# Fitting a minibinder to a MarR-type protein

How should a binder cover a surface where exposed hydrophobic side chains sit among charges of both signs? Burying the former releases water, while burying the latter without a partner costs energy. Here an 84-residue minibinder meets that problem on a bacterial HTH marR-type domain-containing protein.

Target sequence: MTDLERLRELSLAEQIARMHRLWRTAADLELAPLGLTHPRWTALWKLSRMGSHVSQKTLAEALEIELPSLMRTLGQLEEQGLIERHCCSQDKRARIVCVTPAGQTLLDQIADRIMNIRRELLGGIDEQTLQLFEATVQRISANALSKIEQHHDRQAGGDASPPDASTERE

Starting binder: MSPELRRLERAALSFIRKGKRFMEAGNDDPEEAARLQEEGYAITRAVYENQREARNHARLQLASEQFFAVADNFLLYVYEARKR

Predicted starting complex, target first:
């Protein structure tokens, strides 16, 4: 392995992290004209991927946020007429979140802007290269999951040293 | 892995194949698109509803990651087709 190849391997994780932050920033700027805060548009977008019968609990889990924080965001969306909350007919303690016609119109605008930023950020990259990149991302993800599984097995096997707290947080 | 989680993995892998084929073919059949879209919604809900147990199965987590990538592209693909 050459020195250049080794250097690339050492920096790749940081490059991926920076690329992800840049992509998020570009997407947020693209969506800014819609006048939505990040919590509101991401909640609405995540809801659109789940269709009907979405409980507030399931949505909070999907967004990886606390239920009280989600309820605040949903209240704002409801005040804007973008969603409605109803009692579930099968479980009267559960609240079902539904997108209104106005919410769907806004989701269509979000989709347009997401497609635009995706096109711009992927510009100049041919389809074959994108396919190879996707396969590489999937392979790295599989390797990471394998290492996480090995780490859990080692802890279960009586490792005397606790894992680094920073590692557990990520 | 429980029988329920095995069924979920199979459903996710099936959707990945069908969704990719639908998009790669340039298919715009609205009835088939609607059926696939509902299938994707149901799988998405099931993945999140089973998240705690699923975290113990690296294979299912990987399938879910791949499923979400295809499901996201499919949602945008269907949306774009409706605009025509």
């Amino acid at each position: 392995m050459t020195d250049l190849e080794r250097l690339r391997e050492l920096s790749l994780a940081e490059q991926i992290a920076r690329m992800h932050r840049l992509w998020r920033t570009a997407a947020d700027l693209e969506l800014a004209p819609l006048g939505l805060t990040h919590p509101r548009w991401t909640a609405l977008w995540k809801l659109s991927r789940m269709g009907s019968h979405v409980s507030q609990k399931t949505l909070a889990e999907a967004l990886e946020i606390e239920l009280p924080s989600l309820m605040r965001t949903l209240g704002q969306l409801e005040e804007q007429g973008l969603i409605e909350r109803h009692c579930c007919s099968q479980d009267k303690r559960a609240r079902i979140v539904c997108v209104t016609p106005a919410g769907q119109t806004l989701l269509d605008q979000i989709a347009d802007r997401i497609m635009n930023i995706r096109r711009e950020l992927l510009g100049g990259i041919d389809e074959q290269t994108l396919q190879l990149f996707e396969a590489t991302v999937q392979r790295i993800s599989a390797n990471a999951l394998s290492k996480i599984e090995q780490h859990h097995d080692r802890q279960a096997g009586g490792d005397a040293s606790p894992p680094d707290a920073s590692t557990e947080r990520e | 892995m429980s029988p329920e989680l095995r069924r979920l993995e199979r459903a996710a892998l099936s959707f990945i194949r069908k969704g990719k084929r639908f998009m790669e073919a340039g298919n715009d059949d609205p009835e088939e698109a609607a059926r696939l879209q509902e299938e994707g919604y149901a799988i998405t809900r099931a993945v999140y509803e089973n998240q705690r147990e699923a975290r113990n199965h690296a294979r299912l987590q990987l399938a879910s990651e791949q499923f979400f990538a295809v499901a996201d592209n499919f949602l945008l693909y269907v949306y774009e087709a409706r605009k025509r």

All structures and effects on binding described here come from computation, and none has been measured. Each variant is made from the running best, initially the starting binder, and compared with it.

## 1. Y79R and K83G

On binder helix 3, Tyr79 lies against target Asp108, Ala111 and Asp112, and Lys83 pairs with Asp112. The variant's affinity is predicted to stay level with the running best. Arg79 forms salt bridges to both aspartates while Gly83 loses contact, so gain and loss may cancel. Neither change is kept.

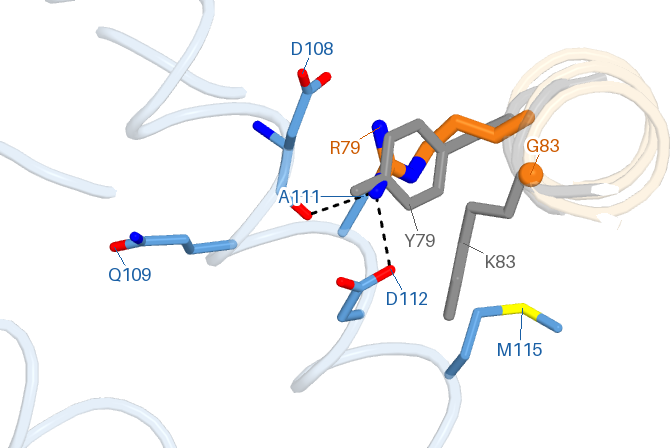
Y79R and K83G near target Asp108 and Asp112, with old side chains gray, new ones orange and target residues blue. In every panel, a dashed line is a polar contact in that particular model; a bond that most other predictions lack is treated as absent in the text.

## 2. Q61L and Y79R

Tyr79 is again replaced, now alongside helix 3's Gln61, which touches target Leu145. Predicted binding stays put. Leu61 keeps that contact and Arg79 bridges the aspartates, while binder Leu75 leaves target Trp45. Even with Lys83 present, the added bridges bring no evident benefit.

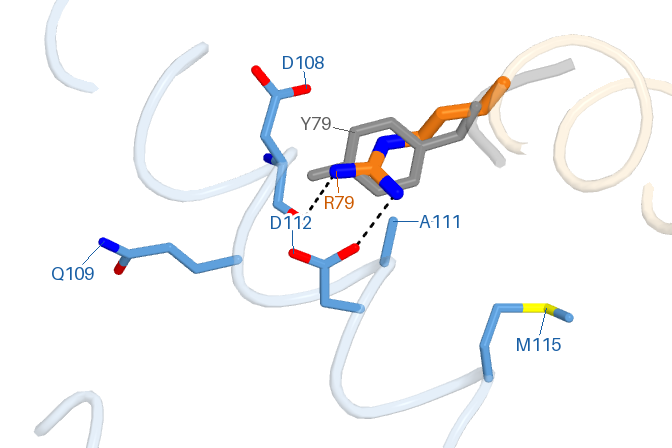
Y79R beside target Asp108, Ala111 and Asp112.

## 3. Y48W and Q61W

On binder helix 2, Tyr48 hydrogen-bonds to target Lys46 and rests on Met50 and Ala62; Gln61 meets target Leu145. Modelled binding remains comparable. Trp48 trades the hydrogen bond for contact with target Glu61, and Trp61 also reaches target Ile148. Extra packing may only repay the lost bond.

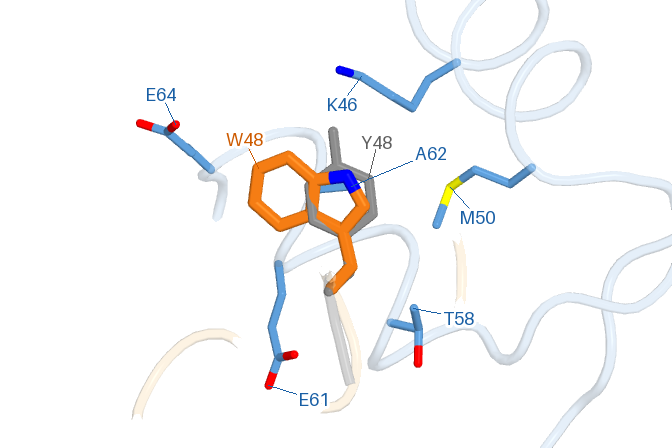
Y48W among target Lys46, Met50, Glu61 and Ala62.

## 4. N56G and Y79H

Asn56, at the end of binder helix 2, has no stable target contact, while Tyr79 hydrogen-bonds to the backbone of target Asp108. Computed binding is up against the running best, and both changes carry forward.

His79 retains that bond and adds one to target Asp112. Gly56 grazes target Glu149 and His152, and the backbone of binder Ala58 gains a hydrogen bond to Glu149. The smaller polar ring may suit the acidic patch, or glycine may let the turn settle closer.

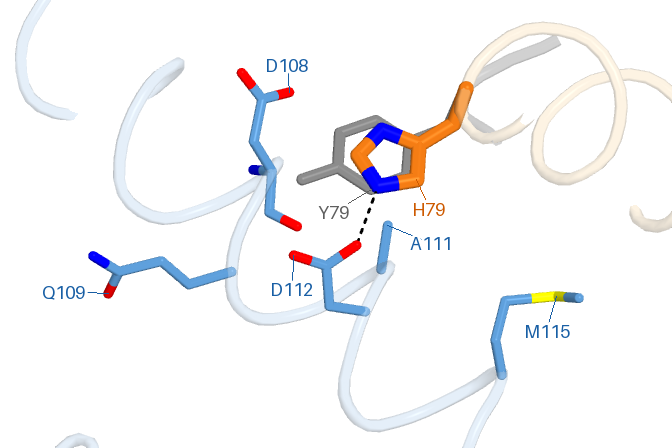
Y79H beside target Asp108, Ala111 and Asp112.

## 5. Y48K and H79N

These changes replace two binder rings, Tyr48 on target Met50 and His79 on target Ala111. The predicted grip loosens sharply. No reliable bound arrangement emerges, so new contacts cannot be read. Lost ring packing at two separate patches is a plausible cause.

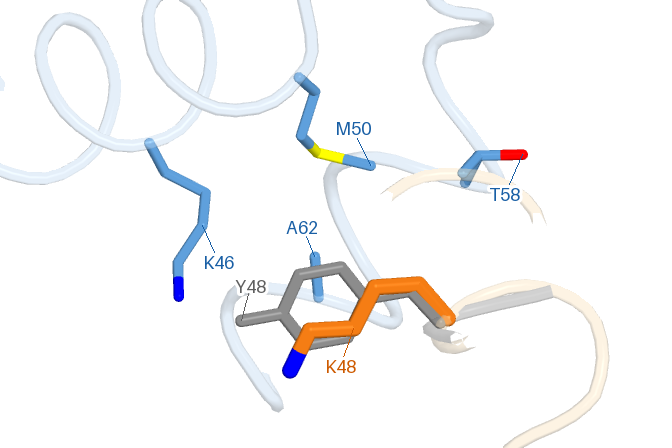
Y48K with target Lys46, Met50 and Ala62.

## 6. R55E and L75F

Arg55 on binder helix 2 brushes target His152, and Leu75 on helix 3 contacts target Trp45 and Arg49. The pair appears inconsequential for predicted binding. Glu55 stays peripheral and Phe75 keeps only Arg49, suggesting that the larger side chain finds nothing more to cover.

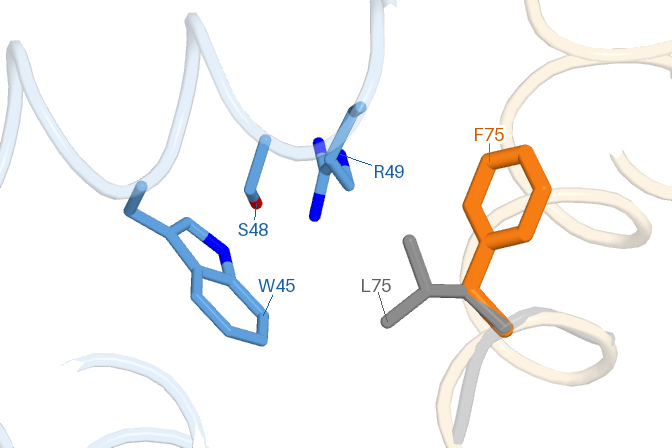
L75F near target Trp45, Ser48 and Arg49.

## 7. G40A and Q51K

On binder helix 2, Gly40 makes no lasting contact and Gln51 just reaches target Glu61. The variant's computed affinity rises above the running best, and both changes carry forward.

Lys51 hydrogen-bonds to the backbone of target Glu61 and forms a salt bridge with Glu64, although binder Asp72 loses its bridge to target Arg49 and Leu75 leaves target Trp45. The new charge pairing may explain the gain. Ala40 makes no steady contact but could stabilize the helix, so neither change earns sole credit.

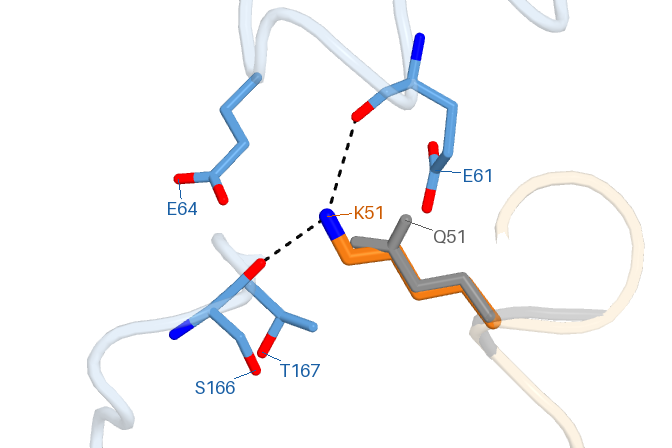
Q51K beside target Glu61 and Glu64.

## 8. T44D and L75D

Thr44 on binder helix 2 sits against target Met50, and Leu75 against target Arg49. Predicted binding goes down steeply. Both aspartates form salt bridges to Arg49, and Asp44 also to target Lys46, but the Met50 contact and binder Ala58's hydrogen bond disappear. The bridges probably cannot repay lost packing and the cost of stripping water from carboxylates.

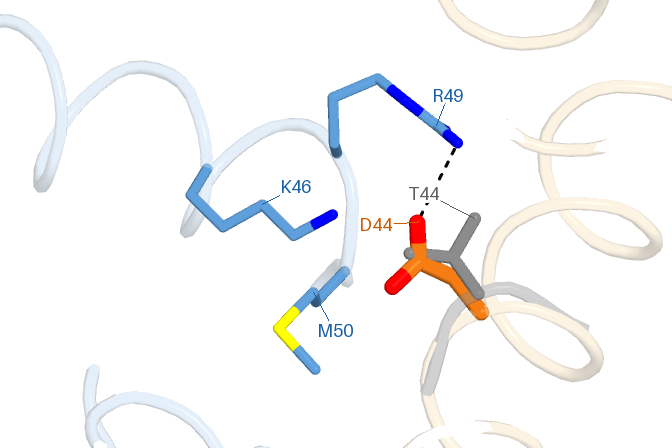
T44D near target Lys46, Arg49 and Met50.

## 9. Y48R and N73R

Binder Tyr48 hydrogen-bonds to target Lys46, and Asn73 on helix 3 to target Arg118. Modelled binding deteriorates greatly. Arg48 puts positive charge beside Lys46, Arg73 turns to target Glu134, and binder Lys51 and Ala58 lose their hydrogen bonds. Repulsion at position 48 would also fit variant 5, though neither variant isolates it.

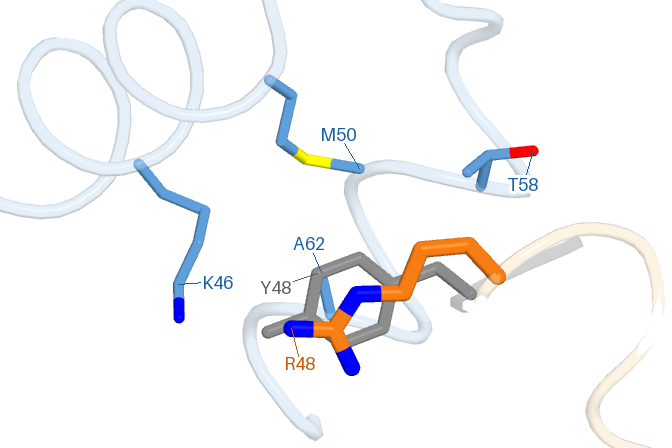
Y48R beside target Lys46, Met50 and Ala62.

## 10. L75P and L76K

On binder helix 3, Leu75 meets target Arg49, and Leu76 nestles among target Trp45, Ala111 and Met115. Computed binding is far down against the running best. Pro75 merely skims target Ser48, and Lys76 retains only Met115. Proline likely distorts the helix, while lysine brings charge to a hydrophobic patch.

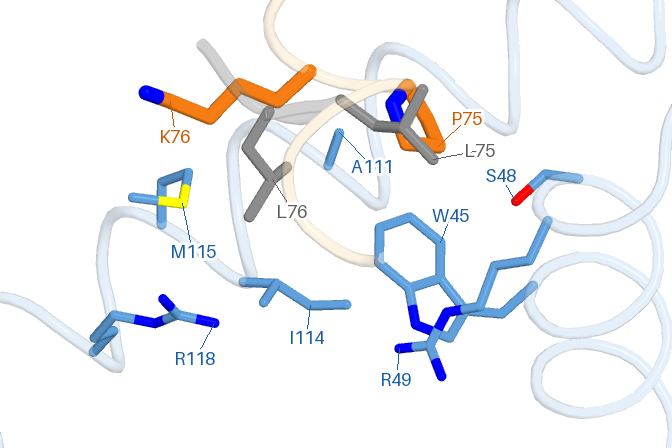
L75P and L76K with target Trp45, Arg49, Ala111 and Met115.

## 11. Q61E and D72F

Binder Gln61 rests on target Leu145, and Asp72 on helix 3 now only grazes target Arg49. The predicted grip loosens. Phe72 spreads over target Trp45, Arg49, Ile114 and Arg118, and binder Glu61 stays on Leu145. Removing an acid near two arginines, or placing one against leucine, may outweigh the broader packing.

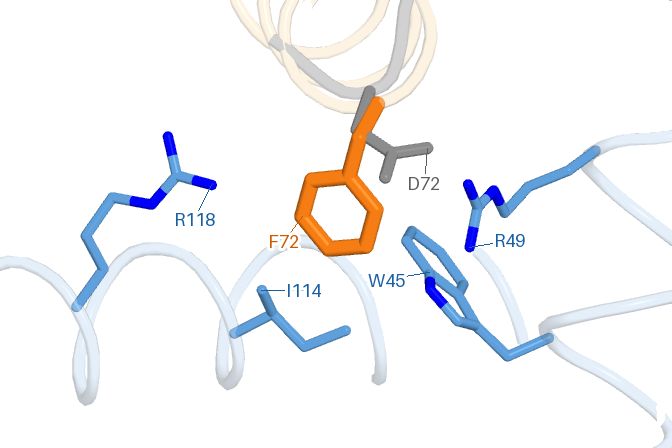
D72F among target Trp45, Arg49, Ile114 and Arg118.

## 12. R55V and L75Y

Binder Arg55 lightly touches target His152, and Leu75 leans on target Arg49. The pair appears detrimental to predicted binding. Val55 packs against His152 and Tyr75 adds target Trp45, so their own contacts do not explain the decline. Binder Ala58's bond to target Glu149 is lost, which may matter.

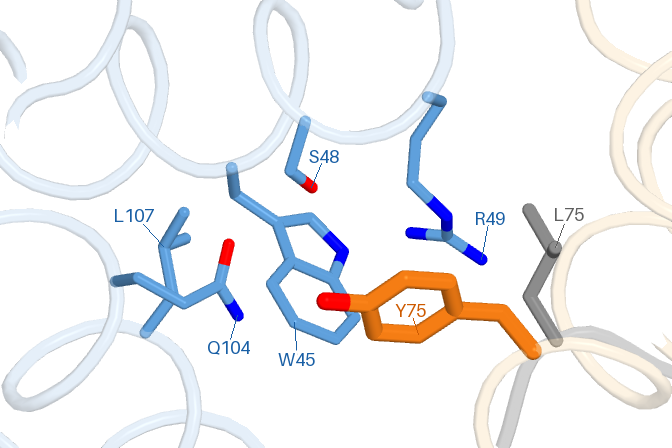
L75Y near target Trp45, Ser48 and Arg49.

## 13. Y41Q and Q66R

Tyr41 on binder helix 2 covers target Arg49, Met50 and Gly51, while Gln66 on helix 3 skims target Gln138. The variant's affinity is expected to stay level. Gln41 gives up Arg49 but hydrogen-bonds to the backbone of target Ser48, perhaps an even trade. Arg66 remains marginal.

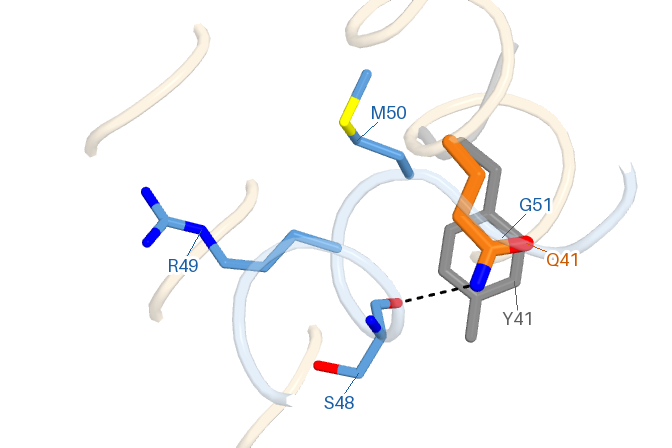
Y41Q beside target Ser48, Arg49, Met50 and Gly51.

## 14. Y41Q and R55I

Binder Tyr41, over target Met50, now changes together with Arg55, at the edge of target His152. Computed binding stays put. Gln41 keeps the tyrosine's partners and again bonds to target Ser48, Ile55 packs against His152, and binder Lys51 loses its hydrogen bond. The ring at position 41 seems dispensable.

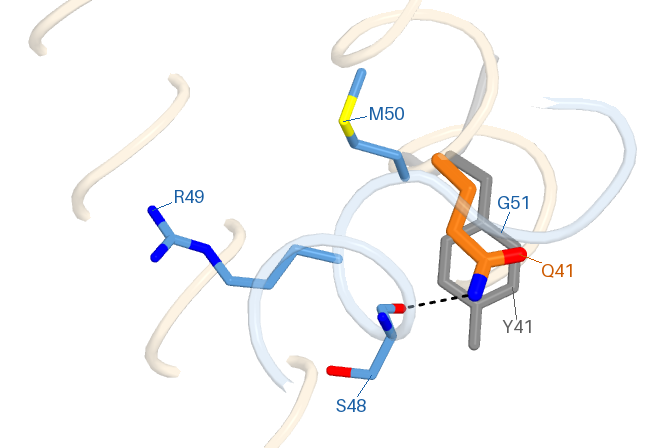
Y41Q with the target stretch from Ser48 to Gly51.

## 15. K51R and L75Y

Binder Lys51 engages target Glu61 and Glu64, and Leu75 touches target Arg49. Modelled binding remains comparable. Arg51 preserves both polar interactions, probably making it a fair substitute, and Tyr75 adds target Trp45 and Ser48. Tyrosine's tolerance here casts suspicion on Val55 in variant 12, without proving it responsible.

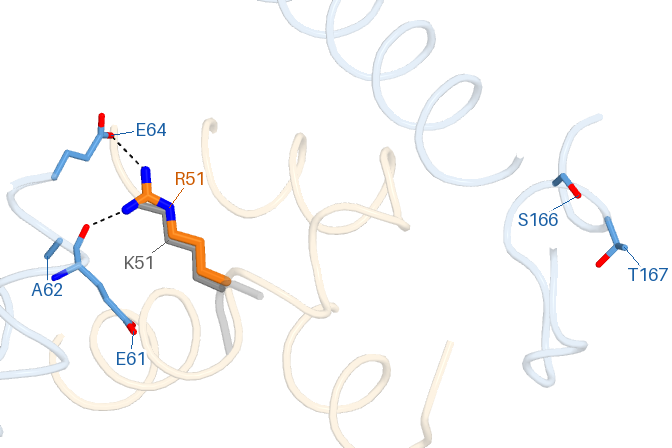
K51R near target Glu61, Ala62 and Glu64.

## 16. K51L and Q66K

Binder Lys51 pairs with target Glu64, and Gln66 scarcely reaches target Gln138. Predicted binding is flat against the running best. Leu51 loses the polar interactions but lies against target Glu61, and Lys66 against Gln138. Either this packing compensates, or the salt bridge matters less than variant 7 suggests.

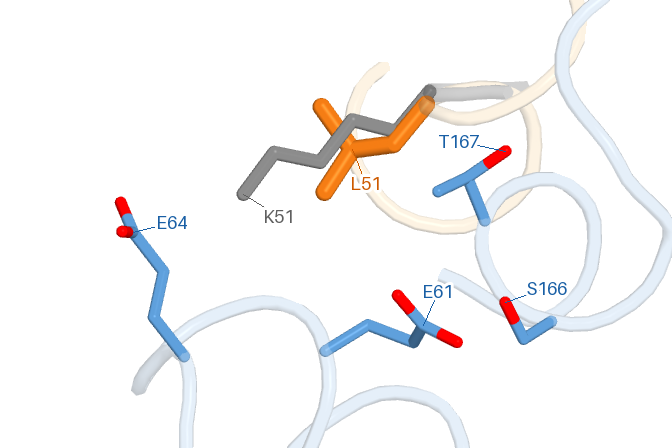
K51L beside target Glu61 and Glu64.

## The overall best and what the target wants

Variant 7 is the overall best, carrying G40A, Q51K, N56G and Y79H. It is predicted to bind far better than the start, with a confidently modelled interface.

Final binder: MSPELRRLERAALSFIRKGKRFMEAGNDDPEEAARLQEEAYAITRAVYENKREARGHARLQLASEQFFAVADNFLLYVHEARKR

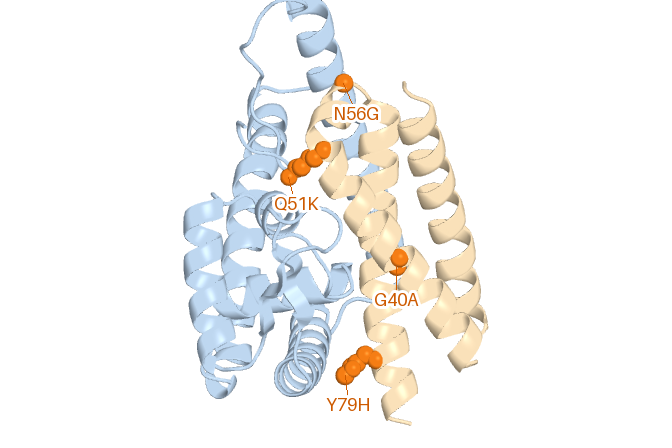
The final complex, with the target pale blue, the binder pale orange and side chains that differ from the start as orange spheres.

On binder helix 2, the predictions favor uncharged packing around target Met50: an aromatic ring at 48, threonine at 44, and tyrosine or glutamine at 41. Lysine or arginine at 51 complements target Glu64, although leucine is tolerated alongside Q66K. Alanine at 40 and glycine at 56 accompany the gains, possibly by shaping the backbone.

On helix 3, they favor hydrophobic side chains at 75 and 76, Asn73 facing target Arg118, and a hydrogen-bond donor such as histidine at 79. Binder Ala58, Gln61 and Leu62 cover target Leu145, and Ala58's backbone bond to target Glu149 looks worth preserving.

The predictions disfavor variants with positive charge at 48, acids at 44 and 75, or proline and lysine at 75 and 76. Because changes come in pairs, these assignments remain inferences. Added salt bridges or broader contacts do not by themselves ensure better predicted binding.